Side-chain changes in a minibinder for a bacterial HTH TetR-type protein

The target is a bacterial HTH tetR-type domain-containing protein with the sequence: MPRQREFNETDVLEQALPVFWKSGYSATSIGDIVHASGVSRYGLYSAFGEKHHLFAQVMDHYSRKNITFMLGPMERDGAGMESIERYFDILTETIPSHDKRLGCLIGNASIELVKPHEQIAERISTHFERMRAAFENALTGAYAQRTDVLPRVPELADYLVGVAMGYLLCSKAGFSEEHIRRFVETSIELLP

The starting binder has 64 residues: RWRRRRKSRKAALLEYGEDYLAQTDLSEEDVAEALRASRAFLDSGNTELDDFMDFVEDAIAELQ

Predicted complex (target, then binder):
Amino acid sequence: MPRQREFNETDVLEQALPVFWKSGYSATSIGDIVHASGVSRYGLYSAFGEKHHLFAQVMDHYSRKNITFMLGPMERDGAGMESIERYFDILTETIPSHDKRLGCLIGNASIELVKPHEQIAERISTHFERMRAAFENALTGAYAQRTDVLPRVPELADYLVGVAMGYLLCSKAGFSEEHIRRFVETSIELLP
Amino acid sequence: RWRRRRKSRKAALLEYGEDYLAQTDLSEEDVAEALRASRAFLDSGNTELDDFMDFVEDAIAELQ
């Protein structure tokens, strides 16, 4: 029984993540997390704090695992155009079935929460900067020999963040796989 | 220009997973083991990106 042993905080974050991801921050109660994790309300408060502190730690867990998996190849020294193409390839070749189109936990929070608690706002900002920096790193490598393009790399990184966000929004909005794939393909073809 | 040829979901996931695993601190033998396990996971019929991602990260954790 979980209550007979020390619970593993990482396991709780893994159990809380899908609940917040599916329902959003506002609609998820601490009671929902009690149910999903088997950890008492007082155990959750003792370990993580209030709901916004718990959610911030779920965001950290999501970033360490999900975001690192998706951005890691573009963040490496020596990343180039192939890493950008692979990022968008995996997104378009694995478009989720309709009932599994959850979007991005952090992207979803940025849209849901008009005035998030400071801890949540910080993680939203860090996430988008991480994405921009990953694209910028890979674009810099991709255009290393294109002095006509290099000055525009920061703008192209902003553009690719927008394309990635557009993909996730269109997916969550229920667009067909063909429509989403065409959007992404067209967007990538527009790169110099 | 971006390639237009499509891959199966399984092939796309394995290719991405191999690239991701190559950048870890795992030994070549452990990378090969993680890839074998990843292929078996996909062969069981689950080709969802998020589930595959979870599997790969768990495999890395178990091999360290």

All structures and binding outcomes here are computed predictions, and none has been tested by experiment.

The starting binder is the reference for the first design, which carries W2Y and A12L. Binder W2, in the N-terminal loop, lies against target E85, F88, D89, E185 and I188, while A12, in helix 1, touches target E93. The pair is predicted to weaken binding greatly, and the binder cannot be placed reliably. Tyrosine may cover less of the patch than tryptophan, or leucine may crowd E93, but the two effects cannot be separated.

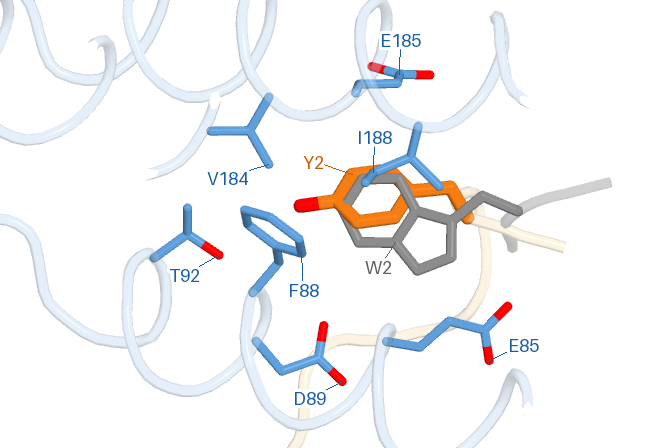
W2Y is shown with the old side chain in gray, the new one in orange and target residues, including E85, F88, D89, E185 and I188, in blue. Only one of the repeated predictions is pictured each time, with dashes for its possible hydrogen bonds; the text follows the consensus of the predictions, so the two can differ.

The next design combines K7L, E15R and E57D. In the binder, loop residue K7 grazes target E93, E15 in helix 1 forms a salt bridge with target R86, and E57 in helix 3 rests against target K65. Predicted binding is much weaker. L7 remains peripheral, the shorter D57 hardly reaches K65, and R15 puts a positive charge beside R86. Turning an attraction into a repulsion is a likely cause, though it is not tested alone.

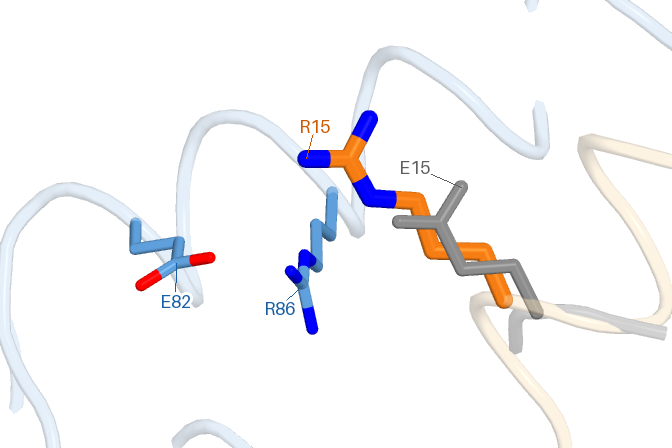
E15R is shown with target E82 and R86.

R1Q changes the binder's first residue, which only brushes target E85. This mutation is predicted to weaken binding sharply and leaves no dependable model of the complex. So light a contact does not explain the result, although a positive charge may be useful near this acidic part of the target.

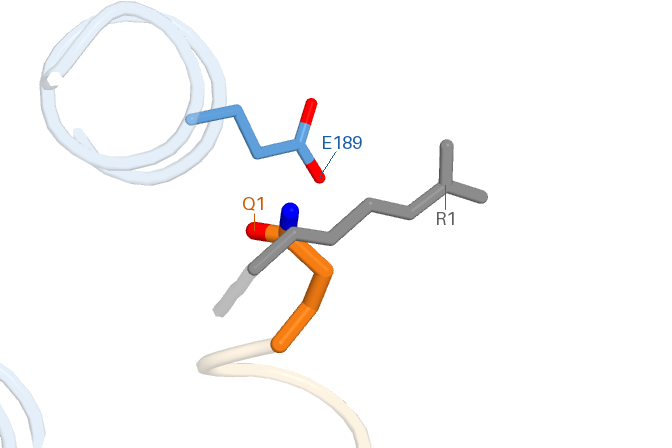
R1Q is shown with target E189.

Y20W enlarges an aromatic residue in binder helix 1 that lies on target F69 and P73. A large loss of binding is predicted, and the binder's position becomes uncertain. The indole may be too bulky for the space that the tyrosine ring occupies.

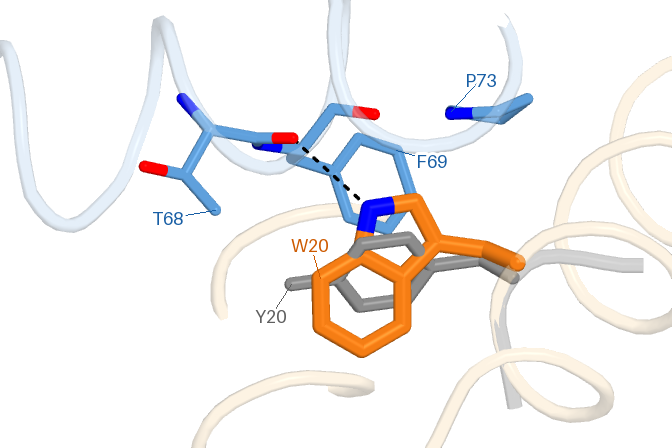
Y20W is shown with target T68, F69 and P73.

Another design brings together R1K, Y20G and E57W. Binder R1 skims target E85, Y20 meets target F69 and P73, and E57 leans on target K65. The combination is predicted to weaken binding severely, with no trustworthy arrangement of the two chains. Glycine removes the ring at position 20 and tends to destabilize helices, a plausible cost, but either accompanying mutation could contribute.

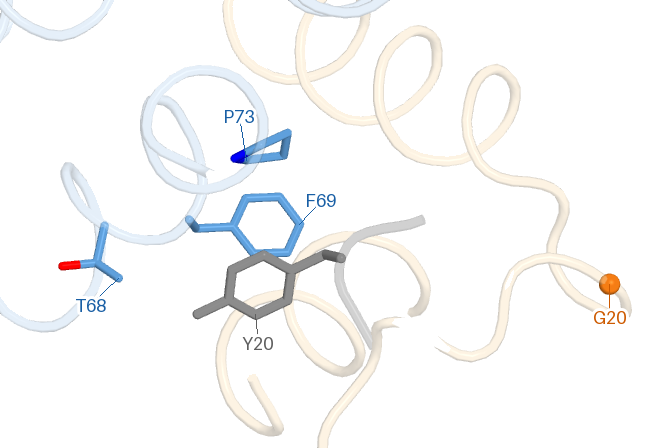
Y20G, with the variant laid onto the earlier design's pose, is shown with target T68, F69 and P73.

Y16A and Y20F alter neighboring tyrosines in binder helix 1. Y16 contacts target F69, P73, R86 and I90 and hydrogen-bonds to the backbone of F69 and M70; Y20 shares F69 and P73. Binding is again predicted to be far weaker, and no reliable complex emerges. Y20F removes only a hydroxyl, whereas Y16A removes a whole ring with extensive contacts, making it the likelier cause.

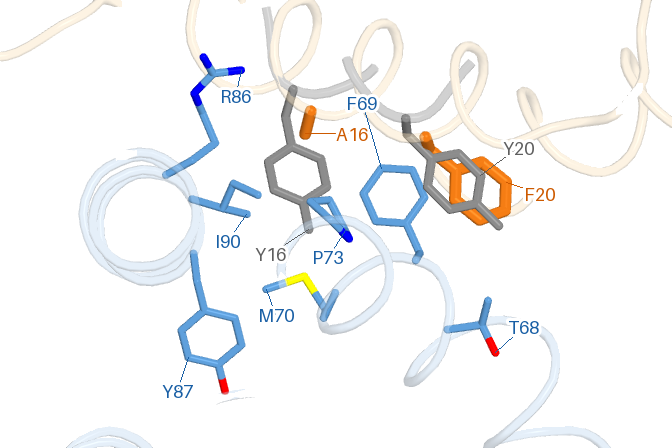
Y16A and Y20F are shown with target T68, F69, M70, P73, R86, Y87 and I90.

Q23E puts an acid in binder helix 1 where glutamine touches and hydrogen-bonds to target R76. It is predicted to weaken binding greatly, leaving the binding mode unresolved. Glutamate might be expected to pair well with arginine, so the contacts offer no clear explanation.

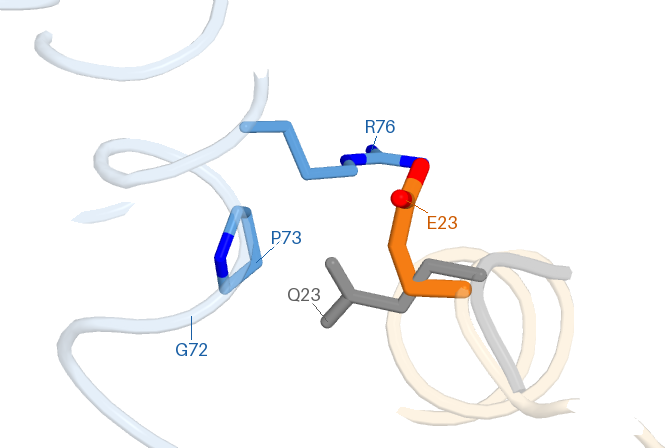
Q23E, with the variant laid onto the earlier design's pose, is shown with target G72, P73 and R76.

M53I changes a residue in binder helix 3 that sits against target N66, F69 and M70. The mutation is predicted to strengthen binding, and this design becomes the reference. I53 contacts target K65, N66 and F69. Binder Y16 now reaches target Y87, while giving up its hydrogen bond to the F69 backbone. Isoleucine is hydrophobic like methionine but shorter and less flexible, and it may let the helices settle more snugly around F69.

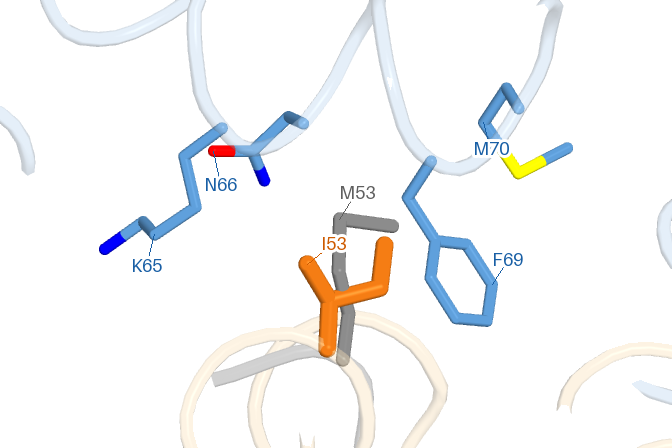
M53I is shown with target K65, N66, F69 and M70.

Y20F is now made alone. In the new reference, binder Y20 lies against target T68 and F69. Predicted binding is essentially unchanged, so the reference keeps its tyrosine. F20 touches the same residues, suggesting that the ring does the work and the hydroxyl is dispensable. This also supports Y16A as the cause of the earlier paired loss.

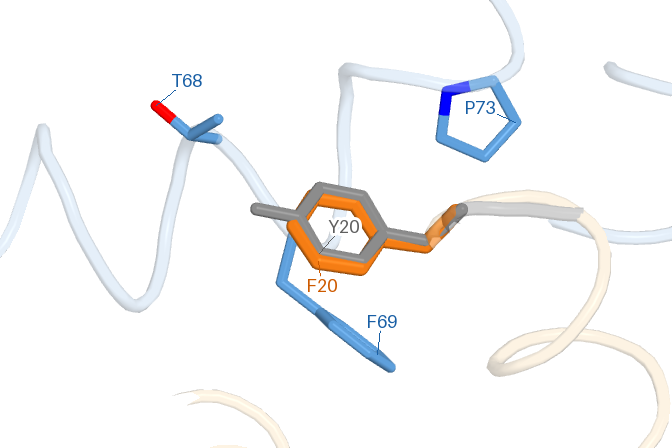
Y20F is shown with target T68, F69 and P73.

The following design carries R4G, Y16G and Q23T. In the reference, binder loop residue R4 forms salt bridges with target D89 and E185 and a hydrogen bond with T92, but lies near the like-charged R181. Binder Y16 is surrounded by target F69, M70, P73, R86, Y87 and I90, and Q23 hydrogen-bonds to the backbone of target G72. Together the mutations are predicted to weaken binding drastically. None of the new residues keeps a stable contact, the binder shifts, and its L13, E15 and V56 come away from target I90, R86 and F69, respectively. Loss of the Y16 ring probably matters, though it is not isolated.

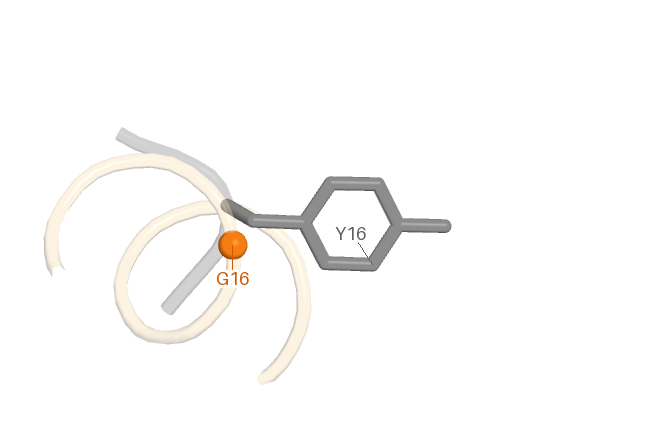
Y16G is shown with the old binder laid onto the new pose, with no target residue close enough to be drawn.

R4G appears again, this time with Y20F and Q23I. The binder gives up the R4 side chain that pairs with target D89 and E185, the hydroxyl of Y20 near target T68 and F69, and the Q23 amide bonded to target G72. This set is predicted to strengthen binding, and all three mutations enter the reference. I23 lies against target G72, P73 and R76, F20 keeps the tyrosine's contacts, and G4 only grazes target E185. Binder W2 gains contact with target V184 and D89, including a hydrogen bond to the latter. Since Y20F alone was neutral, the gain probably comes from nonpolar contact at position 23, a loop that lets W2 seat better, or both. The R4 salt bridges appear dispensable in this setting.

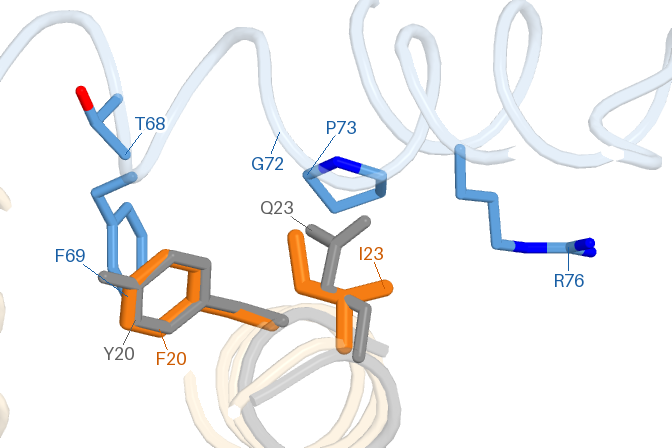
Q23I and Y20F are shown with target T68, F69, G72, P73 and R76.

E57I replaces the binder glutamate that rests on target K65. The prediction shows little difference in binding, and the mutation is not kept. I57 still touches K65, and binder I53 picks up target M70. Position 57 seems not to need a negative charge, perhaps because the hydrocarbon part of the lysine can accept a nonpolar partner.

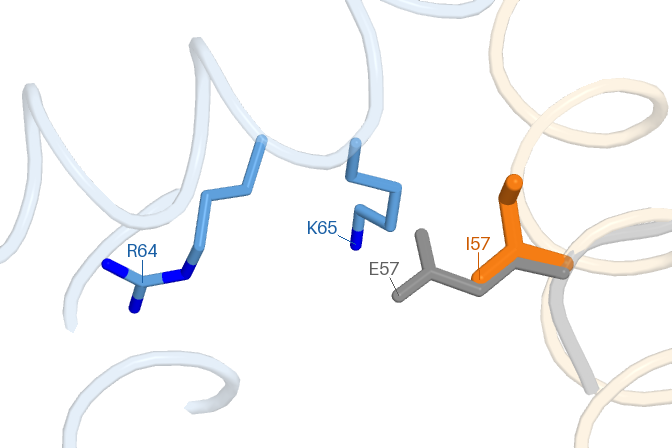
E57I is shown with target R64 and K65.

D50Q and E57F both fall in binder helix 3, where D50 touches target W21 and E57 touches target K65. Stronger binding is predicted, and the pair is carried forward into the reference. Q50 keeps W21 and adds a hydrogen bond to target N66, while F57 spans K65 and F69. Binder L49, I53 and V56 lose contact with target M70, N66 and F69, respectively. The longer amide and the aromatic ring apparently more than compensate, the ring reaching F69 as isoleucine did not, but neither mutation can take the credit alone.

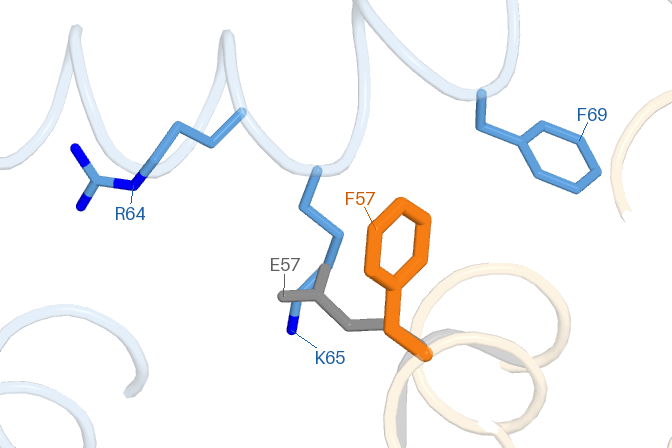
E57F is shown with target R64, K65 and F69.

I53R and F57L change two binder residues that both lie against target K65 and F69. They are predicted to weaken binding markedly. R53 touches F69 and hydrogen-bonds to target N66, while binder Q50 loses its own bond to N66. L57 retains only K65, and binder Y16 and F20 lose target Y87 and T68, respectively. Some contacts return, including binder V56 with F69, but a charged group in this hydrophobic cluster and the missing ring at position 57 probably cost more.

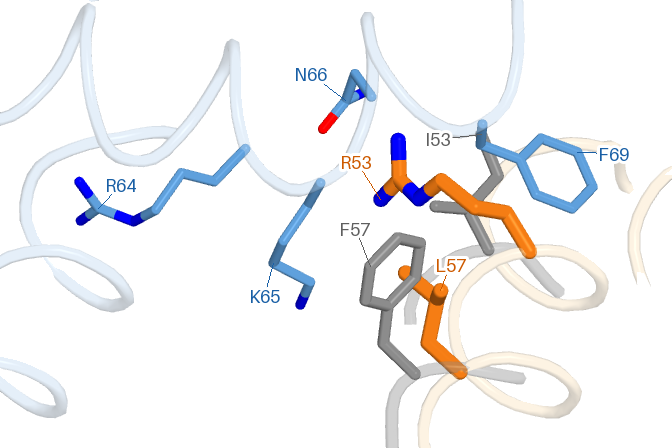
I53R and F57L are shown with target R64, K65, N66 and F69.

R9Y replaces an arginine in binder helix 1 that contacts target T94 and hydrogen-bonds to the backbone of I95. The mutation is predicted to weaken binding. Y9 preserves the T94 contact but loses the hydrogen bond, and binder R5 comes near the like-charged target R86. Arginine's long, flexible hydrogen-bond donor probably suits this target loop better than a rigid ring.

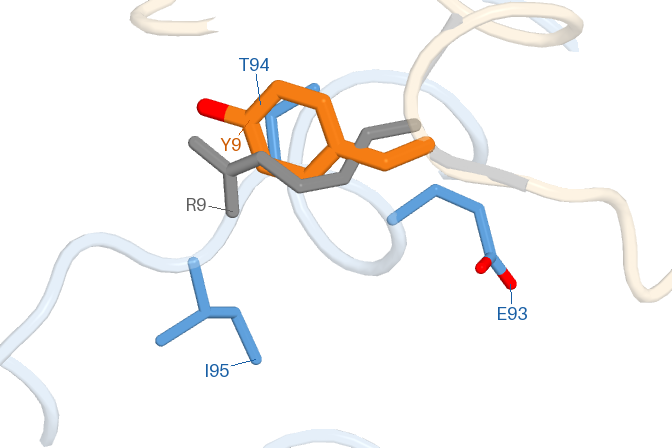
R9Y is shown with target E93, T94 and I95.

A further design combines R6F, F20I and D54G. Binder R6 is near the like-charged target R181, F20 lies on target T68 and F69, and D54 forms a salt bridge with target K65 while sitting close to E14. Predicted binding falls steeply. F6 scarcely touches target E93, I20 exchanges T68 for P73, and G54 has no lasting contact. Binder K7 also loses a salt bridge to target D89. Relieving like-charge pairs evidently does not offset the losses, which may involve the ring, the salt bridges or the stability of helix 3.

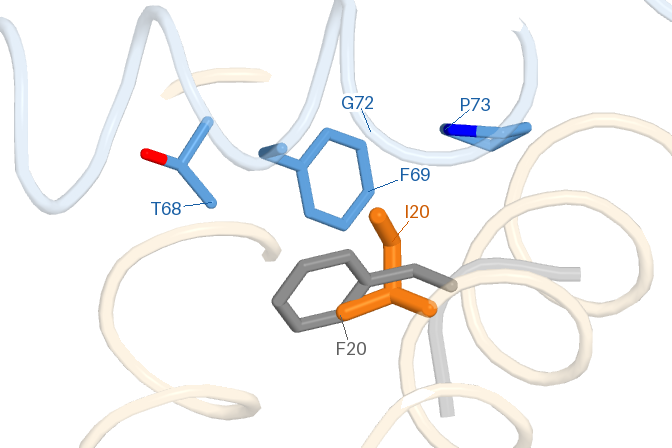
F20I is shown with target T68, F69, G72 and P73.

Y16G is paired with Q50N. Binder Y16 fills the site between target F69, M70, P73, R86, Y87 and I90, and Q50 touches target W21 and hydrogen-bonds to N66. This design is predicted to weaken binding greatly and cannot be positioned with confidence. Asparagine may be too short to reach N66, but the emptied tyrosine site is the stronger suspect. Every design that removes Y16 is predicted to bind far more weakly, although each also carries other mutations.

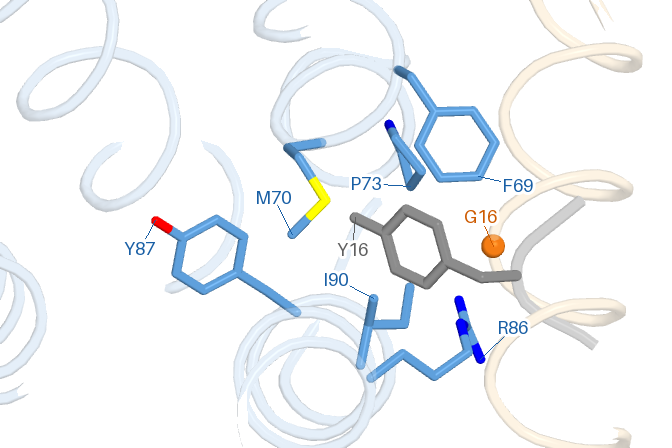
Y16G is shown with target F69, M70, P73, R86, Y87 and I90.

The best design overall carries R4G, Y20F, Q23I, D50Q, M53I and E57F. It has a confidently modelled interface and is predicted to bind much more strongly than the starting binder.

Its sequence is: RWRGRRKSRKAALLEYGEDFLAITDLSEEDVAEALRASRAFLDSGNTELQDFIDFVFDAIAELQ

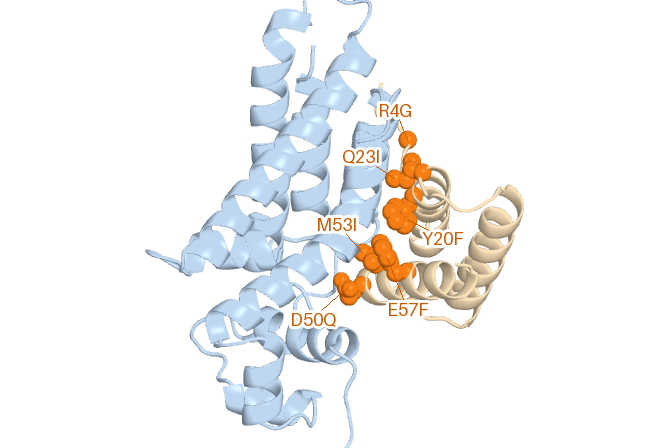
The whole final complex is shown with the target in pale blue, the binder in pale orange and the side chains that differ from the start as orange spheres.

The predictions favor a binder that surrounds target F69 with hydrophobic side chains. Binder Y16 appears central, joining that site to target Y87 and I90 and hydrogen-bonding to the M70 backbone. Position 20 suits a single aromatic ring, either phenylalanine or tyrosine, and position 53 suits isoleucine. F52 also touches F69, as does F57, which is favored together with a glutamine at position 50 that reaches target W21 and N66. Isoleucine at position 23, against target G72, P73 and R76, belongs to another favored combination, with glycine at position 4.

Around this core, the predictions favor keeping binder W2 against target F88, V184 and I188, and R9 at the backbone of target I95. The best design also retains acids at positions 15 and 19 facing target R86, and at position 54 facing K65. They argue against glutamine at position 1, tyrosine at 9, tryptophan at 20 and glutamate at 23. With less certainty, because these mutations come only in combinations, they also disfavor small residues at 16 or 20, a positive charge at 15 and arginine at 53.